A nanobody against a two-component response regulator

The target is a response regulator, the kind of protein that receives the signal from a sensor kinase in a two-component system.

Its sequence, which may cover just one domain, is: MKVKNKILILDDDRYILDVLNEALTYADFEVKTALDIDSFYLELDSNKPDLVLIDFLLKGINGGEICHQLKITDVTDSIPVILMSGYPKVFGSLGTYGCDEFIAKPFDLYTLIDKIQGYMSISAIN

The binder is a nanobody with the starting sequence: EVQLVESGGGVVQPGGSLRLSCAASGFTHPIYFMYWYRQAAGIERELIASITSSVYKNYVKSVKGRFTISRDNSENTMYLQMNSLRAEDTGLYYCATSSSEDPGQPFEYHWGQGTLVTVSS

Computed backbone of the complex, before any changes:
């Protein structure tokens, strides 16, 4: 049996984390959530995820800085990173952060799941 | 005025040790990420170690097990303990931070002037 692909989600909005946790778990992912940067790095150190979702606007830091840090660090630079934001100025900064994908809020859950599955090596035999 | 000042560089024999310090001042907000970079002659600066405010640490393979990064958040000071030094560790060592004053704006790096480490073979 294959081990489920692990998704780590960083967002300071618990409602968003609950919705994403439910939707991605239903889509057969193993989901871990973090409400803040400290808990995000603790979880990252405990188990390397297969993909990371990061909210761009976080208390005390923008999520693009976290994405940048991940991409310049050998042990994490291969992890796909999706940035989520309703903040329109992020478009001017995307190239600076090195993220693999950007999703504007509000977003469609099916579209998000589709994008995540596109980054995973999942054999869908239908 | 934002400043990063490195110290502790010098001349050392192979197998020796040095301890670098980086004092950060003039920041009006917490510094989440601090980095050590090094630059050998004719080569681009390379990241060698990083540390977060929650003391999550990372190292490149060439220094892992020999170098130890640490920080004192109360003094905004970062350290690099360098042990078992080799000739290839010779270079200019830079302290750096990354931050954004406005979350909607690109972050930028702040750099120190560097401190020279020479390992004579």
């Amino acid at each position: 049996m294959k081990v489920k692909n692990k998704i780590l989600i960083l967002d300071d909005d618990r409602y968003i984390l609950d919705v994403l946790n439910e939707a991605l778990t239903y889509a057969d992912f193993e989901v871990k959530t973090a409400l803040d940067i400290d808990s995000f790095y603790l979880e990252l150190d405990s188990n390397k995820p297969d993909l990371v979702l990061i909210d761009f606007l976080l208390k005390g830091i923008n999520g693009g800085e976290i994405c940048h840090q991940l991409k310049i660090t050998d042990v994490t630079d291969s992890i796909p990173v999706i940035l989520m934001s309703g903040y329109p100025k992020v478009f001017g900064s995307l190239g600076t952060y090195g993220c693999d994908e950007f999703i504007a809020k509000p977003f469609d859950l099916y579209t998000l799941i589709d994008k995540i599955q596109g980054y995973m090596s999942i054999s869908a035999i239908n | 005025e934002v400043q990063l000042v490195e110290s502790g560089g010098g001349v050392v024999q192979p197998g020796g040790s040095l301890r670098l310090s980086c004092a950060a001042s003039g920041f009006t907000h917490p510094i989440y990420f601090m980095y050590w970079y090094r630059q050998a002659a004719g080569i681009e600066r390379e990241l060698i170690a990083s540390i977060t405010s929650s003391v999550y640490k990372n190292y490149v393979k060439s220094v892992k097990g020999r170098f130890t990064i640490s920080r004192d958040n109360s003094e905004n000071t970062m350290y690099l303990q360098m042990n078992s030094l080799r000739a290839e560790d010779t270079g200019l060592y830079y302290c750096a931070t990354s931050s954004s004053e406005d979350p909607g704006q690109p972050f930028e790096y702040h750099w120190g002037q560097g401190t020279l480490v020479t390992v004579s073979s």

The site combines a nonpolar surface, formed by target I37, Y41, I61, I66 and I72, with the acidic E65 and polar H68 and Q69. Numbering is sequential along each chain and follows no antibody scheme. The binder approaches with its three variable loops, CDR1 to CDR3, and each variant is compared with the parent sequence, the best design up to that point. All structures and effects come from comparing computed models, and none is measured.

Swap in S99H/G104K/F107K and the nanobody ends up a far weaker predicted binder. Of these CDR3 residues, S99 and G104 only graze the target, while F107 lies against target G64, E65, H68, T96 and Y97. The variant cannot be placed reliably. Trading that ring for a charge is a plausible cause, though the changes are not separated.

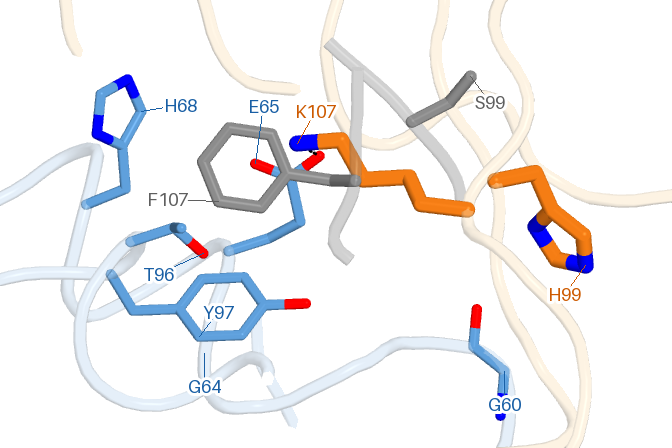
Binder F107K and S99H near target E65, H68, T96 and Y97, with old side chains gray, new ones orange and target residues blue. In every panel, a dashed line is a polar contact in that particular model; the text goes by what most predictions agree on, which may be fewer bonds.

With G104L/Q105E/F107P, predicted binding is essentially unaffected, and the parent sequence stays. In CDR3, L104 reaches target F56, L57, Y87, K89 and V90, and E105 forms a salt bridge with target K89, while P107 retains only target E65 and Y97. Gains in one part of the loop may offset losses in another.

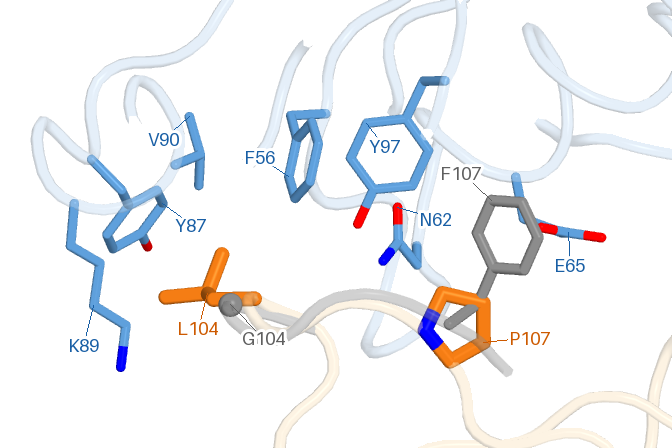
Binder F107P and G104L with target F56, E65, Y87, K89 and Y97.

If you make T52D in this binder, modelled binding goes down sharply. The CDR2 threonine rests against target Y41, and the variant has no dependable placement. Aspartate probably pays heavily for shedding water beside an aromatic ring, on a helix that already carries the acidic D38 and D45.

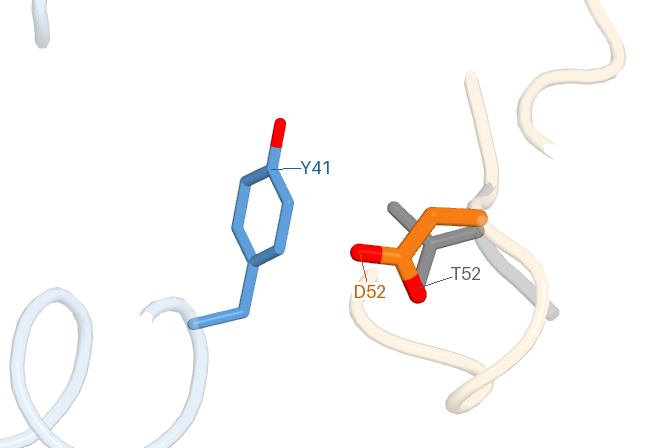
Binder T52D, laid onto the parent's pose, beside target Y41.

Swap in Y32F/S50T/Y56L and the result is a weaker predicted binder. In the parent, Y32 of CDR1 meets target I37 and I61, while in CDR2 S50 skims target Q69 and T73 and Y56 covers target Y41 and D45. The variant's position is uncertain, so contacts cannot show which change is responsible.

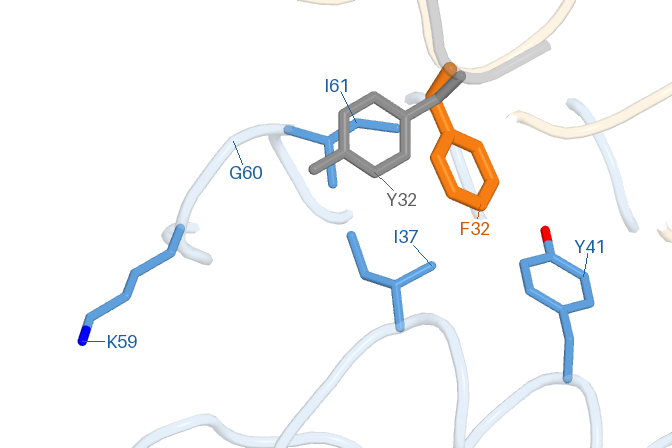
Binder Y32F among target I37, Y41, G60 and I61.

With Y32E, predicted binding suffers badly. The CDR1 ring that lies against target I37 and I61 gives way to a carboxylate, and no convincing complex emerges. Isoleucine side chains offer a charge no partner, which likely explains the loss.

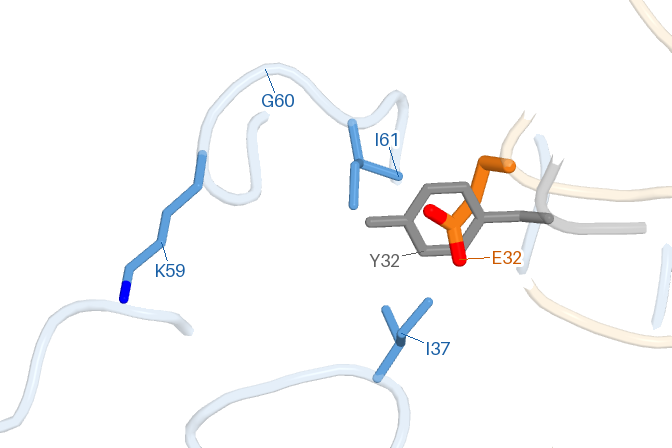
Binder Y32E near target I37, K59, G60 and I61.

If you make S99Y, computed binding goes up, and the change enters the parent sequence. Serine and tyrosine at this CDR3 position both merely brush target E65, so the contacts do not explain the gain.

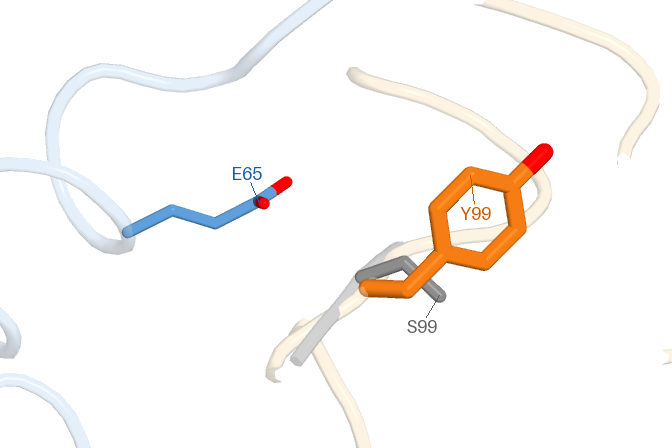
Binder S99Y beside target E65.

Swap in S98R/G104L/F107Y and the nanobody ends up a stronger predicted binder, so all three CDR3 changes are carried forward. Where S98 hardly reaches the target, R98 forms a salt bridge with its E65 and leans on its H68. L104 supplies a nonpolar side chain, which glycine lacks, to target F56, L57 and Y87. Y107 leaves target H68, T96 and Y97 to lie along N62 and E65, with a backbone hydrogen bond to the latter. This variant alone cannot apportion the credit.

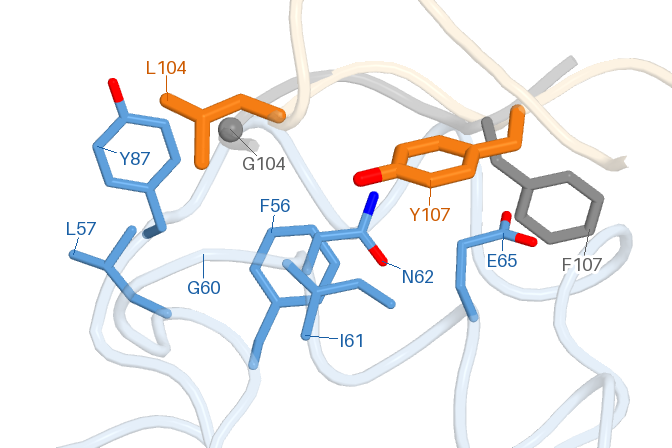
Binder F107Y and G104L with target F56, L57, N62, E65 and Y87.

As for the reversal Y107F, predicted binding is about the same, and the parent keeps tyrosine. Phenylalanine preserves the contact and backbone hydrogen bond with target E65, and touches target I61 instead of N62. The hydroxyl therefore seems dispensable.

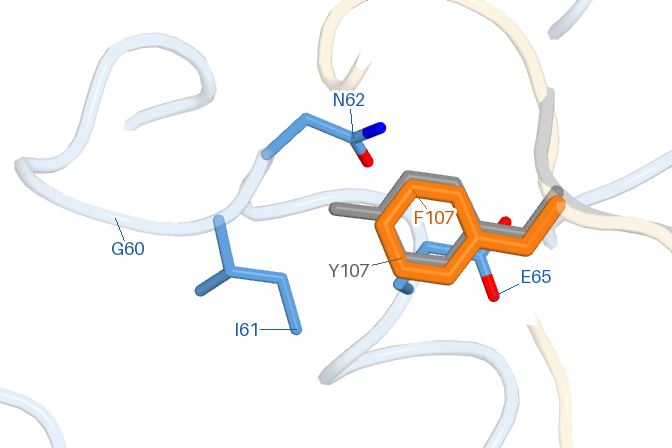
Binder Y107F near target G60, I61, N62 and E65.

If you make F33P, modelled binding falls steeply. F33 of CDR1 spans target Y41, I61, E65, I66 and Q69, whereas proline scarcely reaches Q69. The change probably empties the middle of the interface, and proline may also distort the backbone.

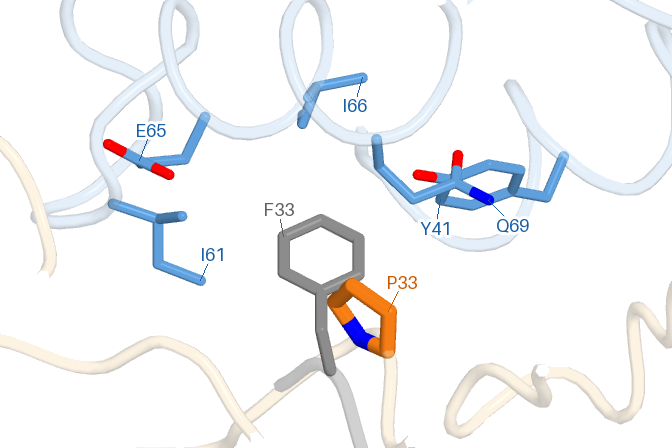
Binder F33P among target Y41, I61, E65, I66 and Q69.

Swap in R98S and the nanobody is predicted to bind more weakly. Restoring serine removes the salt bridge to target E65 and the contact with target H68, and binder Y107 loses its backbone hydrogen bond to E65. This reversal isolates the arginine and suggests that it supplies at least part of the earlier gain.

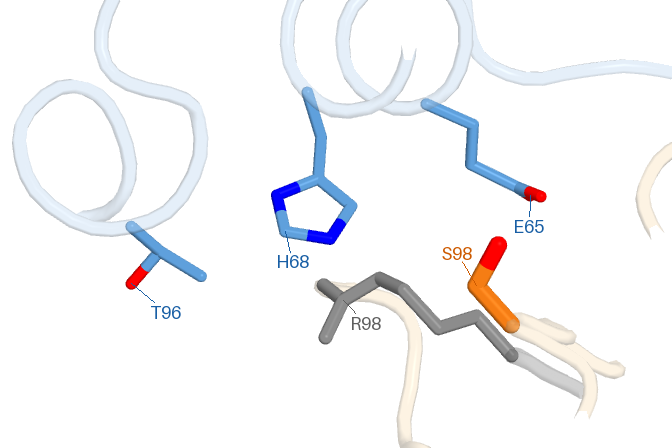
Binder R98S with target E65, H68 and T96.

In the case of Y107R, computed binding suffers. Arginine keeps the contact and backbone hydrogen bond with target E65 but forms no salt bridge. Its contact with target N62 lapses, as does that of binder L104 with target Y87. A ring appears to suit this position better than a flexible cation, even beside an acid.

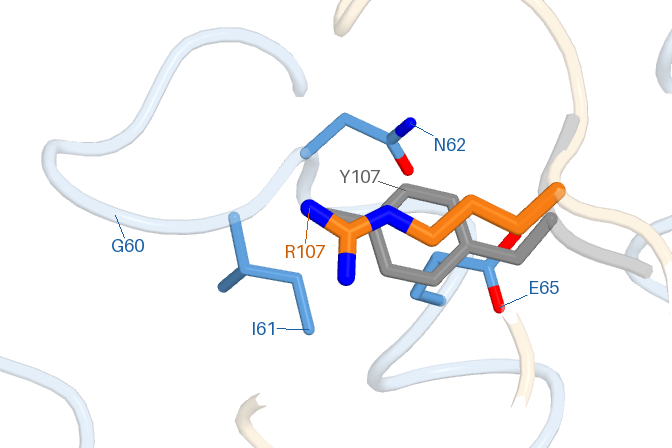
Binder Y107R near target G60, I61, N62 and E65.

If you make R98D, predicted binding drops a long way. An acid replaces the CDR3 partner of target E65, and the binder finds no reliable placement. Repulsion between like charges would explain why aspartate costs more here than neutral serine.

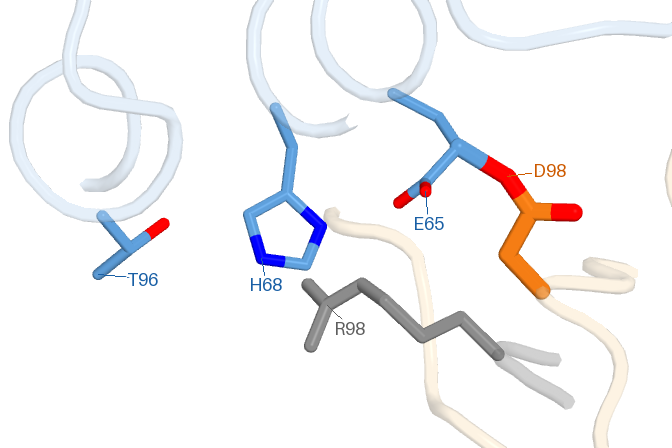
Binder R98D with target E65, H68 and T96.

Swap in F33T/Y35T/S54R and the modelled binder ends up much weaker. In CDR1, T33 keeps only target Q69 from the phenylalanine's broad footprint, and T35 loses target I72, as does L47 of the binder's framework. Neither serine nor arginine at CDR2 position 54 holds a steady contact. The missing rings are the likeliest cause, although no change is isolated.

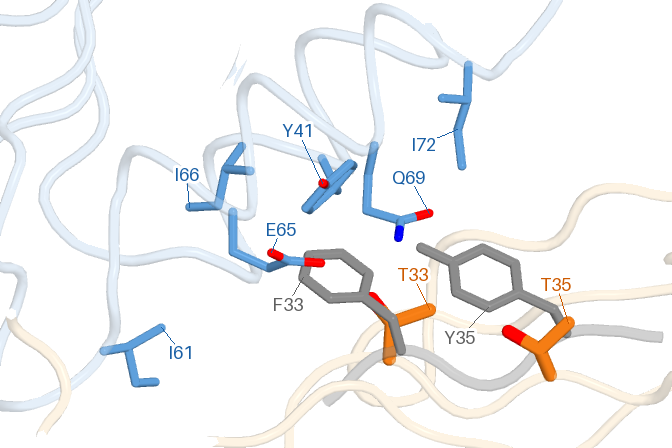
Binder F33T and Y35T among target Y41, I61, I66, Q69 and I72.

With F33V/N58R/L104V, predicted binding suffers severely. The changes shrink the side chains facing the target patches around I66 and F56, and put a long cation where N58 of CDR2 meets target T73. No trustworthy arrangement results. The outcome resembles those of other F33 replacements, but any of the three may contribute.

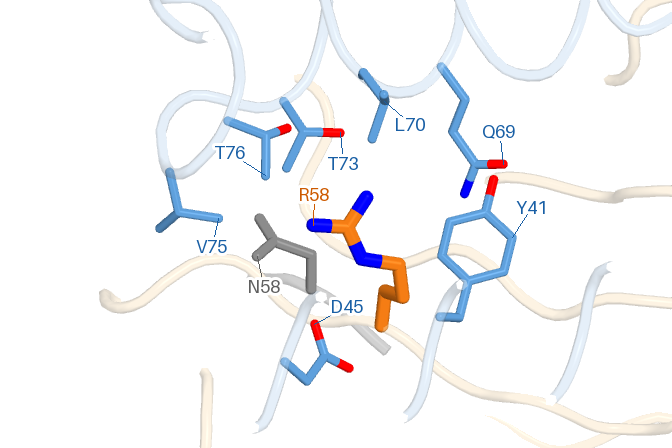
Binder N58R near target Q69, T73, V75 and T76.

If you make Y109L, expected binding goes down. In the parent, this CDR3 tyrosine only lightly meets target H68 and I72, and leucine makes no lasting contact. So small a difference explains little, though the ring may help support the loop.

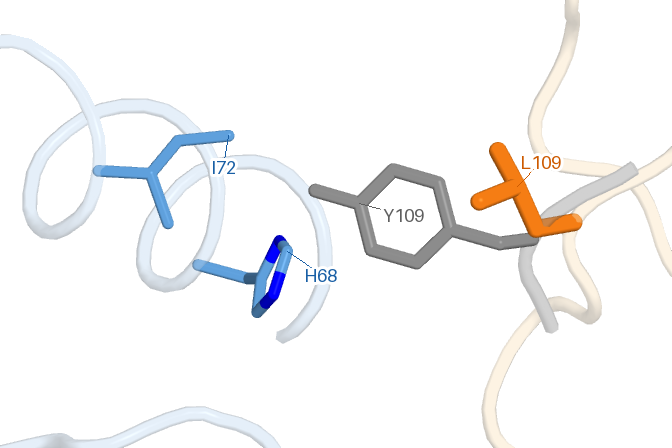
Binder Y109L beside target H68 and I72.

Swap in S53G/S54F/P106Y and the prediction is a weaker binder. In CDR2, G53 gives up a faint contact with target D38, and F54 finds no stable partner. In CDR3, Y106 touches target T96 and Y97, where proline touches S93 and Y97. Adding glycine and removing proline may loosen both loops, but the contacts give no clear cause.

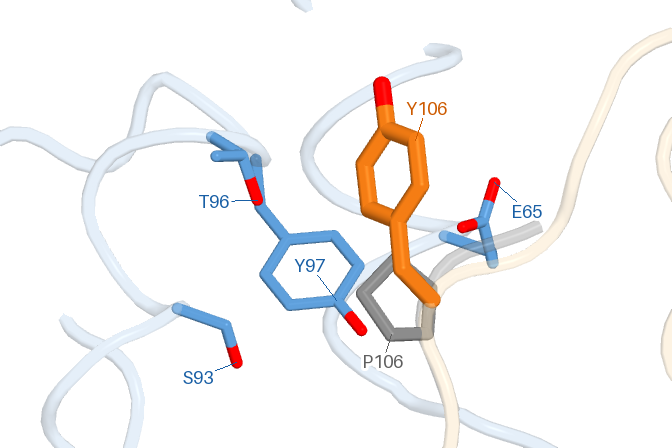
Binder P106Y with target E65, S93, T96 and Y97.

With T52V, predicted binding improves, and valine joins the parent sequence. This CDR2 residue keeps its contact with target Y41 and adds I37 and Q69. Valine resembles threonine with a methyl in place of the hydroxyl, so the result, together with that of T52D, points to a spot that prefers nonpolar groups.

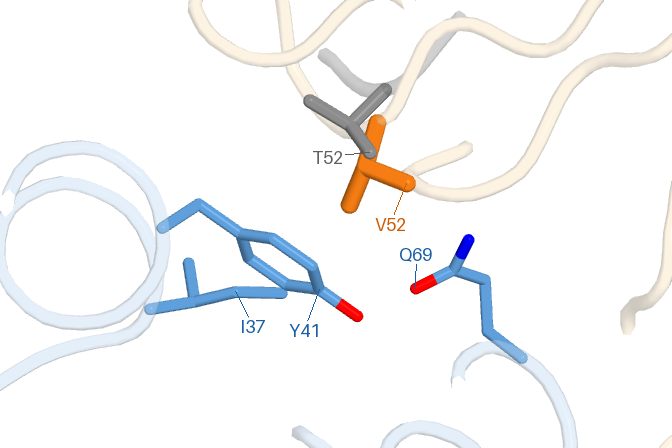
Binder T52V among target I37, Y41 and Q69.

If you make Y35L, computed binding declines. The CDR1 tyrosine lies against target Q69 and I72, while leucine holds neither, and binder V52 also loses Q69. Leucine apparently lacks the reach or flat shape needed here.

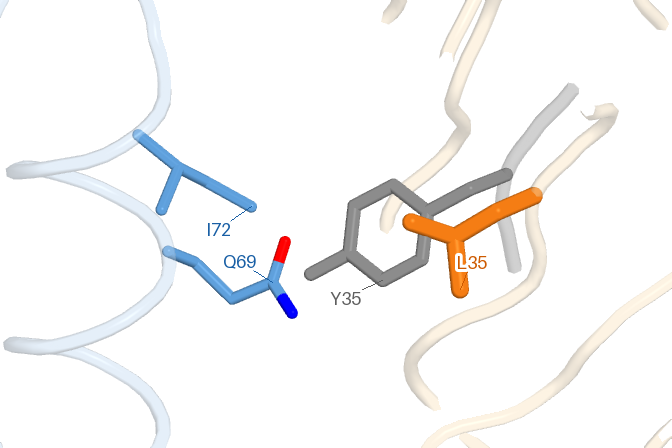
Binder Y35L beside target Q69 and I72.

The best design carries T52V/S98R/S99Y/G104L/F107Y. It is predicted to bind far better than the starting nanobody, and its interface is modelled with confidence.

Its sequence is: EVQLVESGGGVVQPGGSLRLSCAASGFTHPIYFMYWYRQAAGIERELIASIVSSVYKNYVKSVKGRFTISRDNSENTMYLQMNSLRAEDTGLYYCATRYSEDPLQPYEYHWGQGTLVTVSS

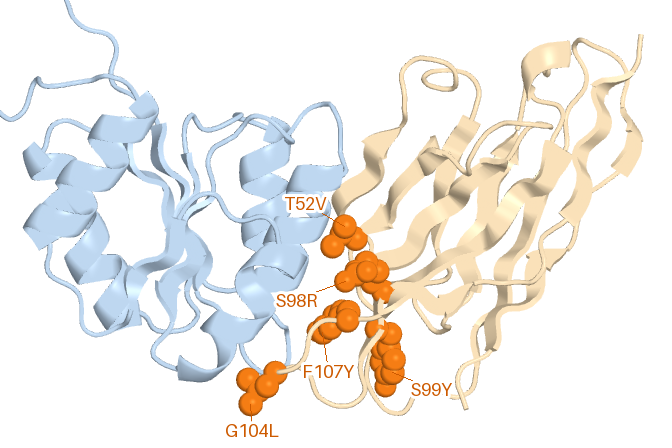
The whole final complex, with the target pale blue, the binder pale orange and side chains that differ from the start as orange spheres.

The predictions favor a binder that covers the target's nonpolar surface with rings and answers its E65 with a well-placed positive charge. In CDR1, that means Y32 against target I37 and I61, F33 against E65, I66 and Q69, and Y35 against Q69 and I72. In CDR2, a small nonpolar residue suits position 52, beside target Y41. In CDR3, they favor arginine at 98 for the salt bridge, either tyrosine or phenylalanine at 107, and tyrosine at 99 and 109 for less evident reasons. Leucine at 104 fits against target L57 and Y87, though its contribution is never isolated. They disfavor acids at binder positions 32, 52 and 98, arginine at 107, and smaller side chains in place of the rings at 33, 35 and 109.